An aspartate on a helix of the quinol monooxygenase YgiN, from Micrococcales, stood out in this site: four residues of the starting antibody Fv converged on it. All structures and binding effects described here were predicted by computer, and none was measured.

Target sequence: MATVMGIARFVFHAGAVDEFTRLSRQCVQIVEQEDTGTTRYEVYLNADRTEAIVIEEYVDAAAFFDHLAHVGPDLMAAISKTGTLTGEVLGSPSADLRERLANAPVSLFAPHLRAIT

Starting Fv: VH: QVQLVESGGGVVRPGRSLRLSCAASGFKFRFRSMNWVRQAPGKGLEWVAYIANHGSATYYRDSVKGRFTISRDDSKNTLYLQMNSLRTEDTAVYYCARVLYDFQRLFHLLKAMDVWGLGTTVTVSS VL: DIVMTQSPLSLSVTPGEPASISCRSSQSLLDSKGNNFLDWYLQKPGHSPQLLIYLASNRFSGVPDRFSGSGSGTEYTLKISRVEAEDVGVYYCMQDREFPLTFGQGTKLEIK

Here is the predicted structure of the unmutated complex.
């Protein structure tokens, strides 16, 4: 299984949700216009509009890295200024993917239990 | 292969304008941040301006703010520098340069320049 | 603005011997994650600059392993373990910790 799944969690600075939304719309446009292997990219807000969860899914590690290259560091930096970000990558990434993720602000979670549906 | 080619330099009098172009080939230009760097005759390198991929941010050295405008046309793979109100101290060879992409450094806003053009000469003299 | 000061400004080296170029910044180039935002370039006579080292110590693709970078904070060094004729040119350090990006004055390397 080469699928890469990610969860990003943002806790906004006061009043930053509109700027976060503006920047996240650019990411959505990049997924629609540039990405070929991104299968899920969804942004959710809590009721108070103080936090967001972004759900991401990529067909493989190459698709994930392509998405990051398409977004680029300047847009990522702008988004990171809107709040506090934590992120998780779920799955069994290859050694190459693990090495590249070691310097990223993400935590890796390996498969543990699964229900077949 | 990867290539950057500048054009639009020339000899002009102070107060006039020039527009430099930088044609990119061999890579996906729209995803790469870019710089202009200049070098006066017999002098060192001097950074001029920066533009992020997708045009999301621009920065300028103080001495050119308000006079120079960096821009890009991603559909034409071309970087521009509009230089207005030129001064004699703007005389230099102007290079366009591509910002290095390194995934492990993505969150650190790297600005190292891995590909440079051949340069175009701008001479401002009375 | 962060001022970058190189030394020496000129050096003459016998082929096969080592060379060392220093770069000092007026402010720390170190971020909270331990990265040093200092890059090295070589401009050969008649050519555009080329990247040698980024983030103080990372050798750019295709750069010979006789080139190495070190340093932290405000002091950085580029070393060439055995100078070759093709290494002639002007070496620049540049900080990319903050805008405006700033270069050192350059160090001219010549072969004796």
């Amino acid at each position: 299984m080469a699928t890469v799944m990610g969860i990003a969690r943002f806790v906004f600075h006061a009043g930053a949700v509109d700027e976060f939304t503006r920047l996240s719309r650019q990411c959505v446009q990049i997924v629609e216009q540039e990405d070929t292997g991104t299968t899920r990219y969804e942004v959710y807000l809590n009721a108070d509009r103080t936090e967001a969860i972004v759900i991401e899914e990529y067909v493989d590690a190459a698709a994930f890295f392509d998405h990051l290259a398409h977004v680029g560091p300047d847009l990522m930096a702008a988004i990171s200024k809107t709040g506090t970000l934590t992120g998780e990558v779920l799955g069994s990434p290859s050694a190459d993917l693990r090495e590249r993720l070691a310097n990223a602000p993400v935590s890796l979670f390996a498969p543990h239990l699964r229900a077949i549906t | 292969q990867v290539q950057l080619v500048e054009s639009g330099g020339g000899v002009v009098r102070p107060g006039r304008s020039l527009r430099l172009s930088c044609a990119a080939s061999g890579f996906k230009f729209r995803f790469r941040s870019m710089n202009w760097v200049r070098q006066a005759p017999g002098k060192g390198l001097e950074w001029v301006a920066y533009i992020a991929n997708h045009g999301s941010a621009t920065y300028y050295r103080d001495s050119v703010k308000g006079r120079f405008t960096i821009s890009r046309d991603d559909s034409k793979n071309t970087l521009y520098l509009q230089m207005n109100s030129l001064r004699t101290e703007d005389t230099a060879v102007y290079y366009c340069a591509r910002v290095l992409y390194d995934f492990q450094r993505l969150f650190h806003l790297l600005k190292a320049m891995d590909v440079w053009g051949l340069g175009t000469t701008v001479t401002v003299s009375s | 603005d962060i001022v970058m000061t190189q030394s020496p400004l000129s050096l003459s080296v016998t082929p096969g011997e080592p060379a060392s170029i220093s770069c000092r910044s007026s402010q720390s180039l170190l971020d909270s994650k331990g990265n040093n935002f200092l890059d090295w370039y070589l401009q050969k006579p008649g050519h555009s600059p080329q990247l040698l080292i980024y983030l103080a110590s990372n050798r750019f693709s295709g750069v010979p392993d006789r080139f190495s970078g070190s340093g932290s904070g405000t002091e950085y060094t580029l070393k060439i373990s055995r100078v070759e004729a093709e290494d002639v040119g002007v070496y620049y350090c540049m900080q990319d910790r903050e805008f405006p990006l700033t270069f050192g004055q350059g160090t001219k390397l010549e072969i004796k």

Numbering ran sequentially along each chain, without an antibody scheme. The aspartate, target D74, formed hydrogen bonds with VH S33 and Y50, lay against VH A52 and made a salt bridge with VH K111. Elsewhere, VH R30 paired with target E34, and CDR-H3 covered a largely nonpolar surface that included target L68, P73 and M76.

The first mutant carried VH H54Y in CDR-H2, where histidine rested on target I30 and hydrogen-bonded to the backbone of target H70. The predicted change in binding was an increase, and this became the working design. Tyrosine kept both contacts, and its larger ring may have covered the isoleucine better. VH L109 also gained contact with target D74, while VH K111 lost its salt bridge.

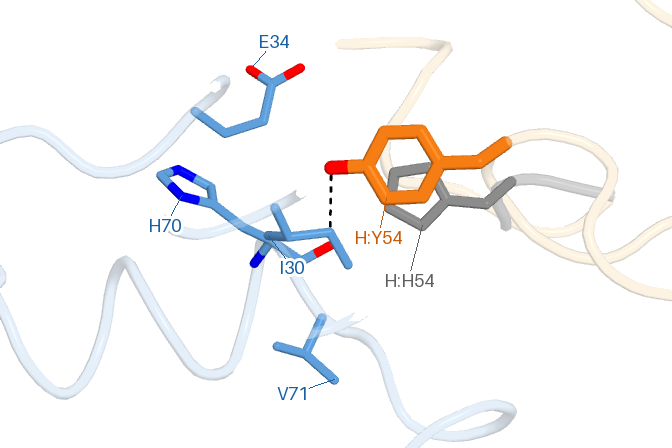
VH H54Y near target I30, E34, H70 and V71, with the old side chain gray, the new one orange and target residues blue. These views use one predicted model apiece and draw its polar contacts as dashes; only those that persist from model to model count as bonds in the text.

The next mutant combined VH N53E and S56K. The asparagine had hydrogen-bonded to the backbone of target V71, while the serine only grazed target Q26. With this pair on the binder, predicted affinity fell far below that of the working design, and both mutations were dropped. The mutant could not be placed reliably on the target. Glutamate's side chain cannot donate a hydrogen bond as asparagine's can, a plausible cause, but the lysine may also have contributed.

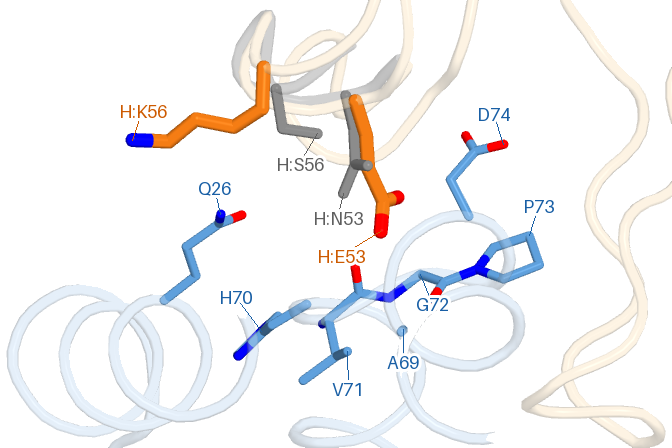
VH N53E and S56K laid onto the earlier design's pose, near target Q26 and A69 through D74.

VH L106V shortened a CDR-H3 leucine that by then only brushed target L68, P73 and M76. The thing to know about this mutation is that it was predicted to strengthen the interaction, so it was kept. Valine made the same light contacts, while VH F107 gained packing on target P105 and VH F103 lost it on target F65. The compact side chain perhaps let the loop settle more favorably.

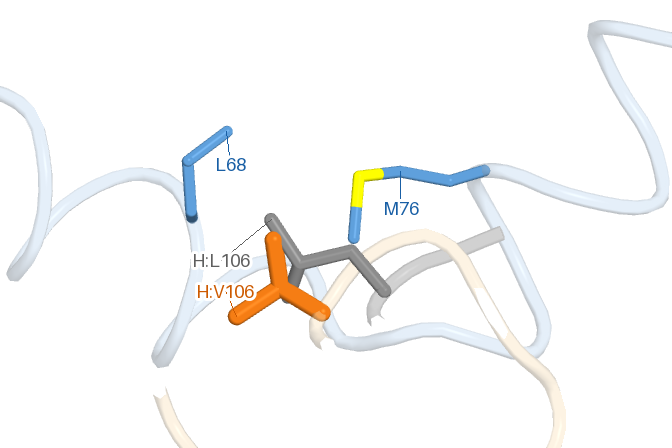
VH L106V beside target L68 and M76.

VH V106S and L109I came together, replacing that lightly engaged valine and a leucine that lay against target P73 and D74. The computed change in binding was a large decrease, and neither was retained. Serine made a backbone hydrogen bond with target R100, isoleucine touched target P73 and A77, and VH F107 lost its packing on target M76 and P105. A polar residue may have suited this nonpolar patch poorly, although the two mutations' effects could not be separated.

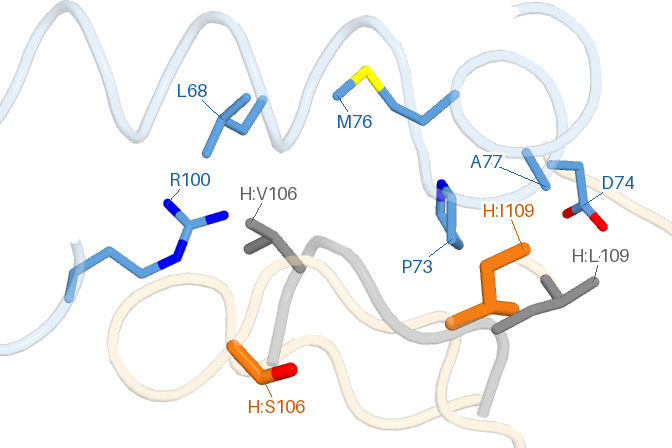
VH V106S and L109I with target L68, P73, D74, M76, A77 and R100.

VH F107L removed an aromatic ring that sat against target M76, A104 and P105. Modelled affinity dropped steeply relative to the working design, so phenylalanine stayed. No dependable bound structure emerged, but the loop, as it then stood, may have needed the ring's broad surface as an anchor.

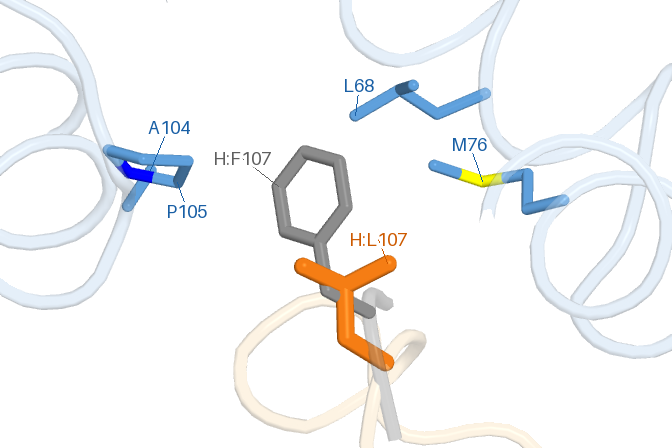
VH F107L near target L68, M76, A104 and P105.

VH V106P replaced the valine that skimmed target L68, P73 and M76. This mutation was predicted to strengthen the interaction, and it joined the working design. Proline packed against target L68 and R100, and VH F107 reached target L101, though VH F103 lost contact with target R100. Proline restricts the backbone while offering a small nonpolar surface, so it may have held the loop in a shape that fitted the site.

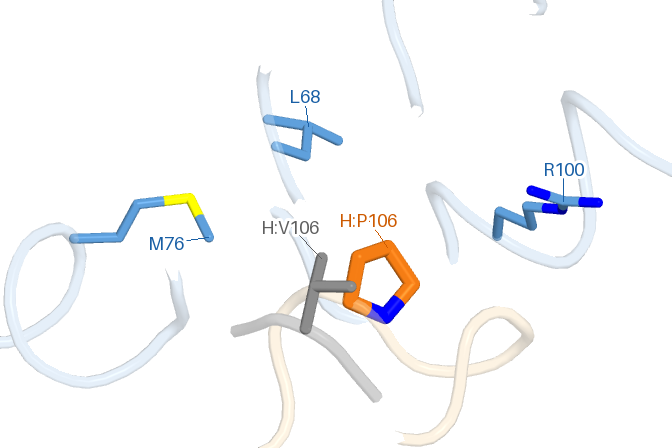
VH V106P beside target L68, M76 and R100.

VH K111R changed a lysine that no longer had a steady partner on the target. The predicted change in binding was essentially none, and lysine remained. Arginine did form a salt bridge with target D74, but the cost of stripping water from both charges may have offset their attraction.

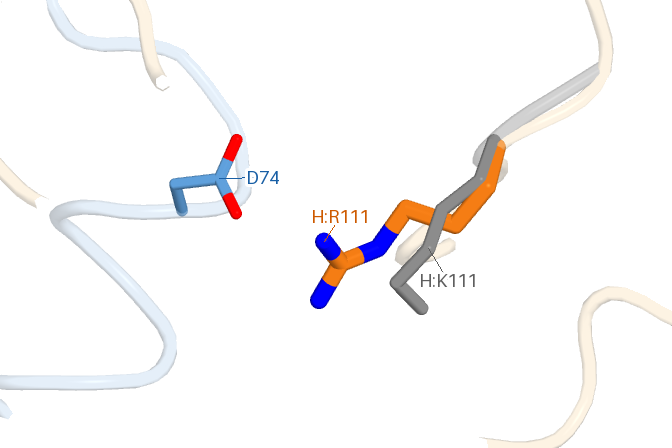
VH K111R and target D74.

VH S56V replaced the CDR-H2 serine that grazed target Q26. With valine on the binder, computed affinity roughly matched that of the working design, which was left unchanged. The new side chain lay against target D74 and L75, but added contact at this spot apparently counted for little.

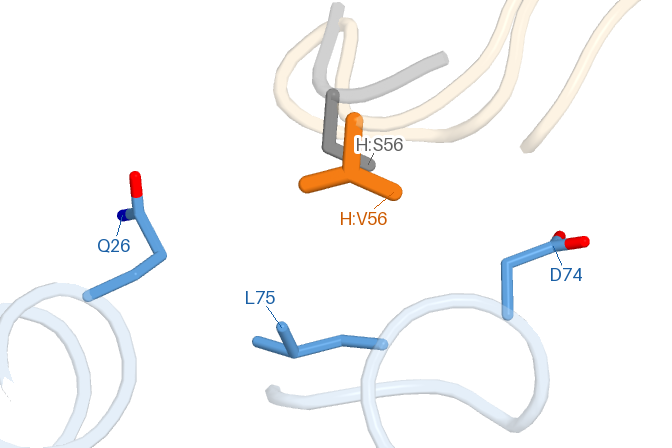
VH S56V near target Q26, D74 and L75.

Another mutant paired VH F103P with H108V. The phenylalanine had rested on target A69, and the histidine had hydrogen-bonded to target N103. The point to take from this pair is that it strengthened the modelled interaction, and both mutations were carried forward. Proline made a backbone hydrogen bond with target R100, and valine packed against target N103. Further stiffening of CDR-H3 was a possible reason, but neither mutation was tested alone.

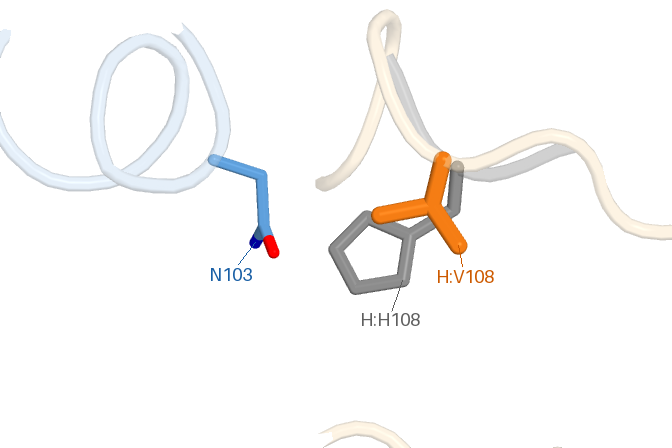
VH H108V beside target N103.

VH F107L was then tried in the remodelled loop, where phenylalanine touched target L68, M76, L101, N103 and A104. The predicted change in binding was negligible, and the working design kept phenylalanine. Leucine held on to target L68, M76 and A104, while VH Q104 gained contact with target R100 and VH P106 with target F65. The intervening mutations had probably made the loop less dependent on the ring, a reminder that a mutation's effect depends on its neighbors.

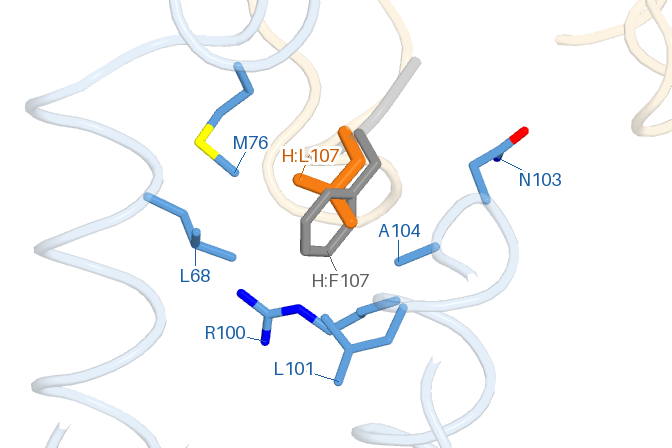
VH F107L among target L68, M76, R100, L101, N103 and A104.

VH Y50N removed a tyrosine that both pressed against target D74 and hydrogen-bonded to it. Predicted affinity stayed about level with the working design, and the mutation was not adopted. Asparagine found no steady contact, and VH S33 also lost its hydrogen bond to the aspartate. VH K111 regained its salt bridge there, which may have compensated.

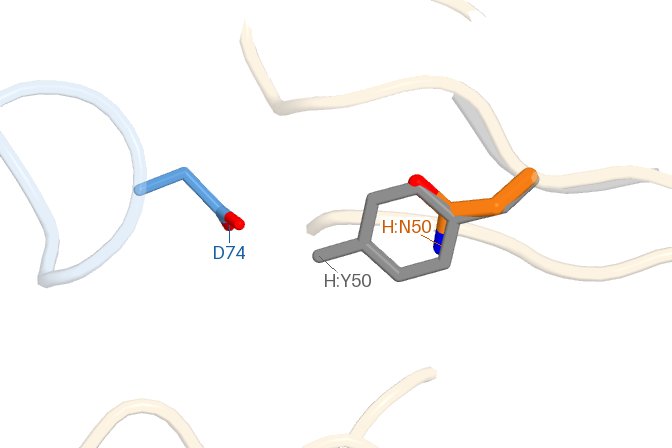
VH Y50N and target D74.

VH Q104Y enlarged a glutamine that made only glancing contact with target D96, E99 and R100. It was expected to leave the strength of the interaction much as it was, so glutamine stayed. Tyrosine packed against target E99 and R100, but VH P103 and P106 lost their contacts with that arginine, and VH F107 lost target L101. The gains and losses seemed to cancel.

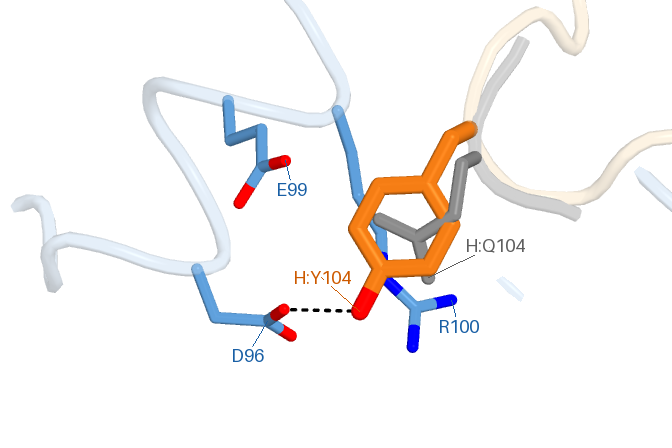
VH Q104Y near target D96, E99 and R100.

VH L109V trimmed the leucine lying on target P73 and D74. The computed change in binding was close to none, and leucine was retained. Valine kept both contacts, suggesting that a smaller nonpolar side chain was enough.

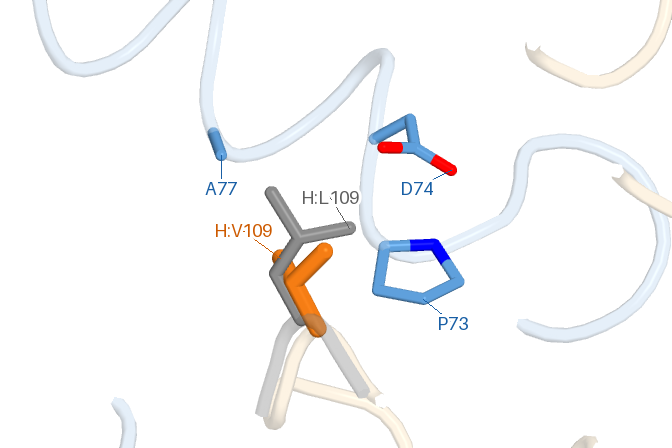
VH L109V beside target P73, D74 and A77.

VH Y54H was combined with L109K. The tyrosine had touched target I30 and hydrogen-bonded to the H70 backbone, and the leucine had covered target P73 and D74. With both mutations, predicted affinity decreased sharply relative to the working design, and they were discarded. The complex could not be modelled with confidence. Histidine undid an earlier gain, and lysine probably put a charge where nonpolar packing was preferred, but the share of each was unknown.

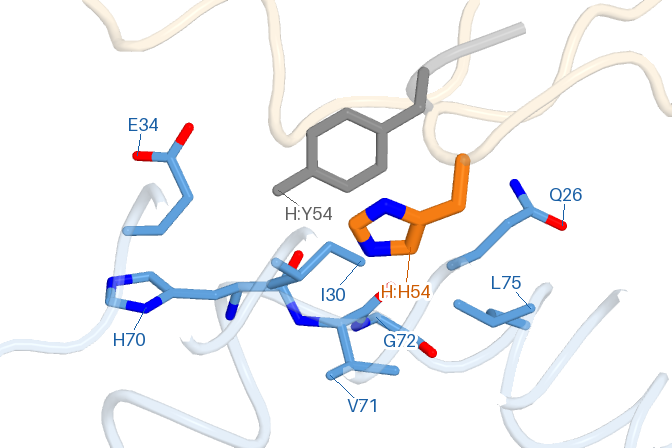
VH Y54H laid onto the earlier design's pose, near target residues including I30, E34, H70 and V71.

The best design overall carried VH H54Y, F103P, L106P and H108V, and it was predicted to bind far better than the start, with a confidently modelled interface.

Final Fv: VH: QVQLVESGGGVVRPGRSLRLSCAASGFKFRFRSMNWVRQAPGKGLEWVAYIANYGSATYYRDSVKGRFTISRDDSKNTLYLQMNSLRTEDTAVYYCARVLYDPQRPFVLLKAMDVWGLGTTVTVSS VL: DIVMTQSPLSLSVTPGEPASISCRSSQSLLDSKGNNFLDWYLQKPGHSPQLLIYLASNRFSGVPDRFSGSGSGTEYTLKISRVEAEDVGVYYCMQDREFPLTFGQGTKLEIK

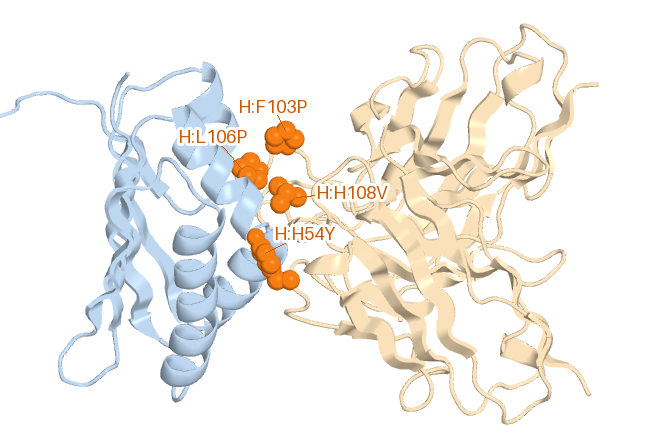
The whole final complex, with the target pale blue, the binder pale orange and side chains that differ from the start as orange spheres.

The predictions favored a binder with compact, nonpolar residues in CDR-H3: proline at VH 106 against target L68 and R100, VH P103 and V108 as a pair, and leucine or valine at VH 109 over target P73. VH 107 carried the broadest contact, around target M76 and A104, where phenylalanine was the safer choice and leucine sufficed only in the remodelled loop. In CDR-H2, they favored tyrosine at VH 54 against target I30, with VH N53 still bonded to the target backbone. VH R30 and F31 at target E34, and VL K33 and N35 at target N103, also lined the interface but were never varied.

Target D74 accepted different sets of polar partners, and extra contacts there brought no predicted gain. The combinations to avoid were those that put charges at VH 53 and 56, serine at VH 106 or lysine at VH 109, with the caution that each of these residues was seen only in a double mutant.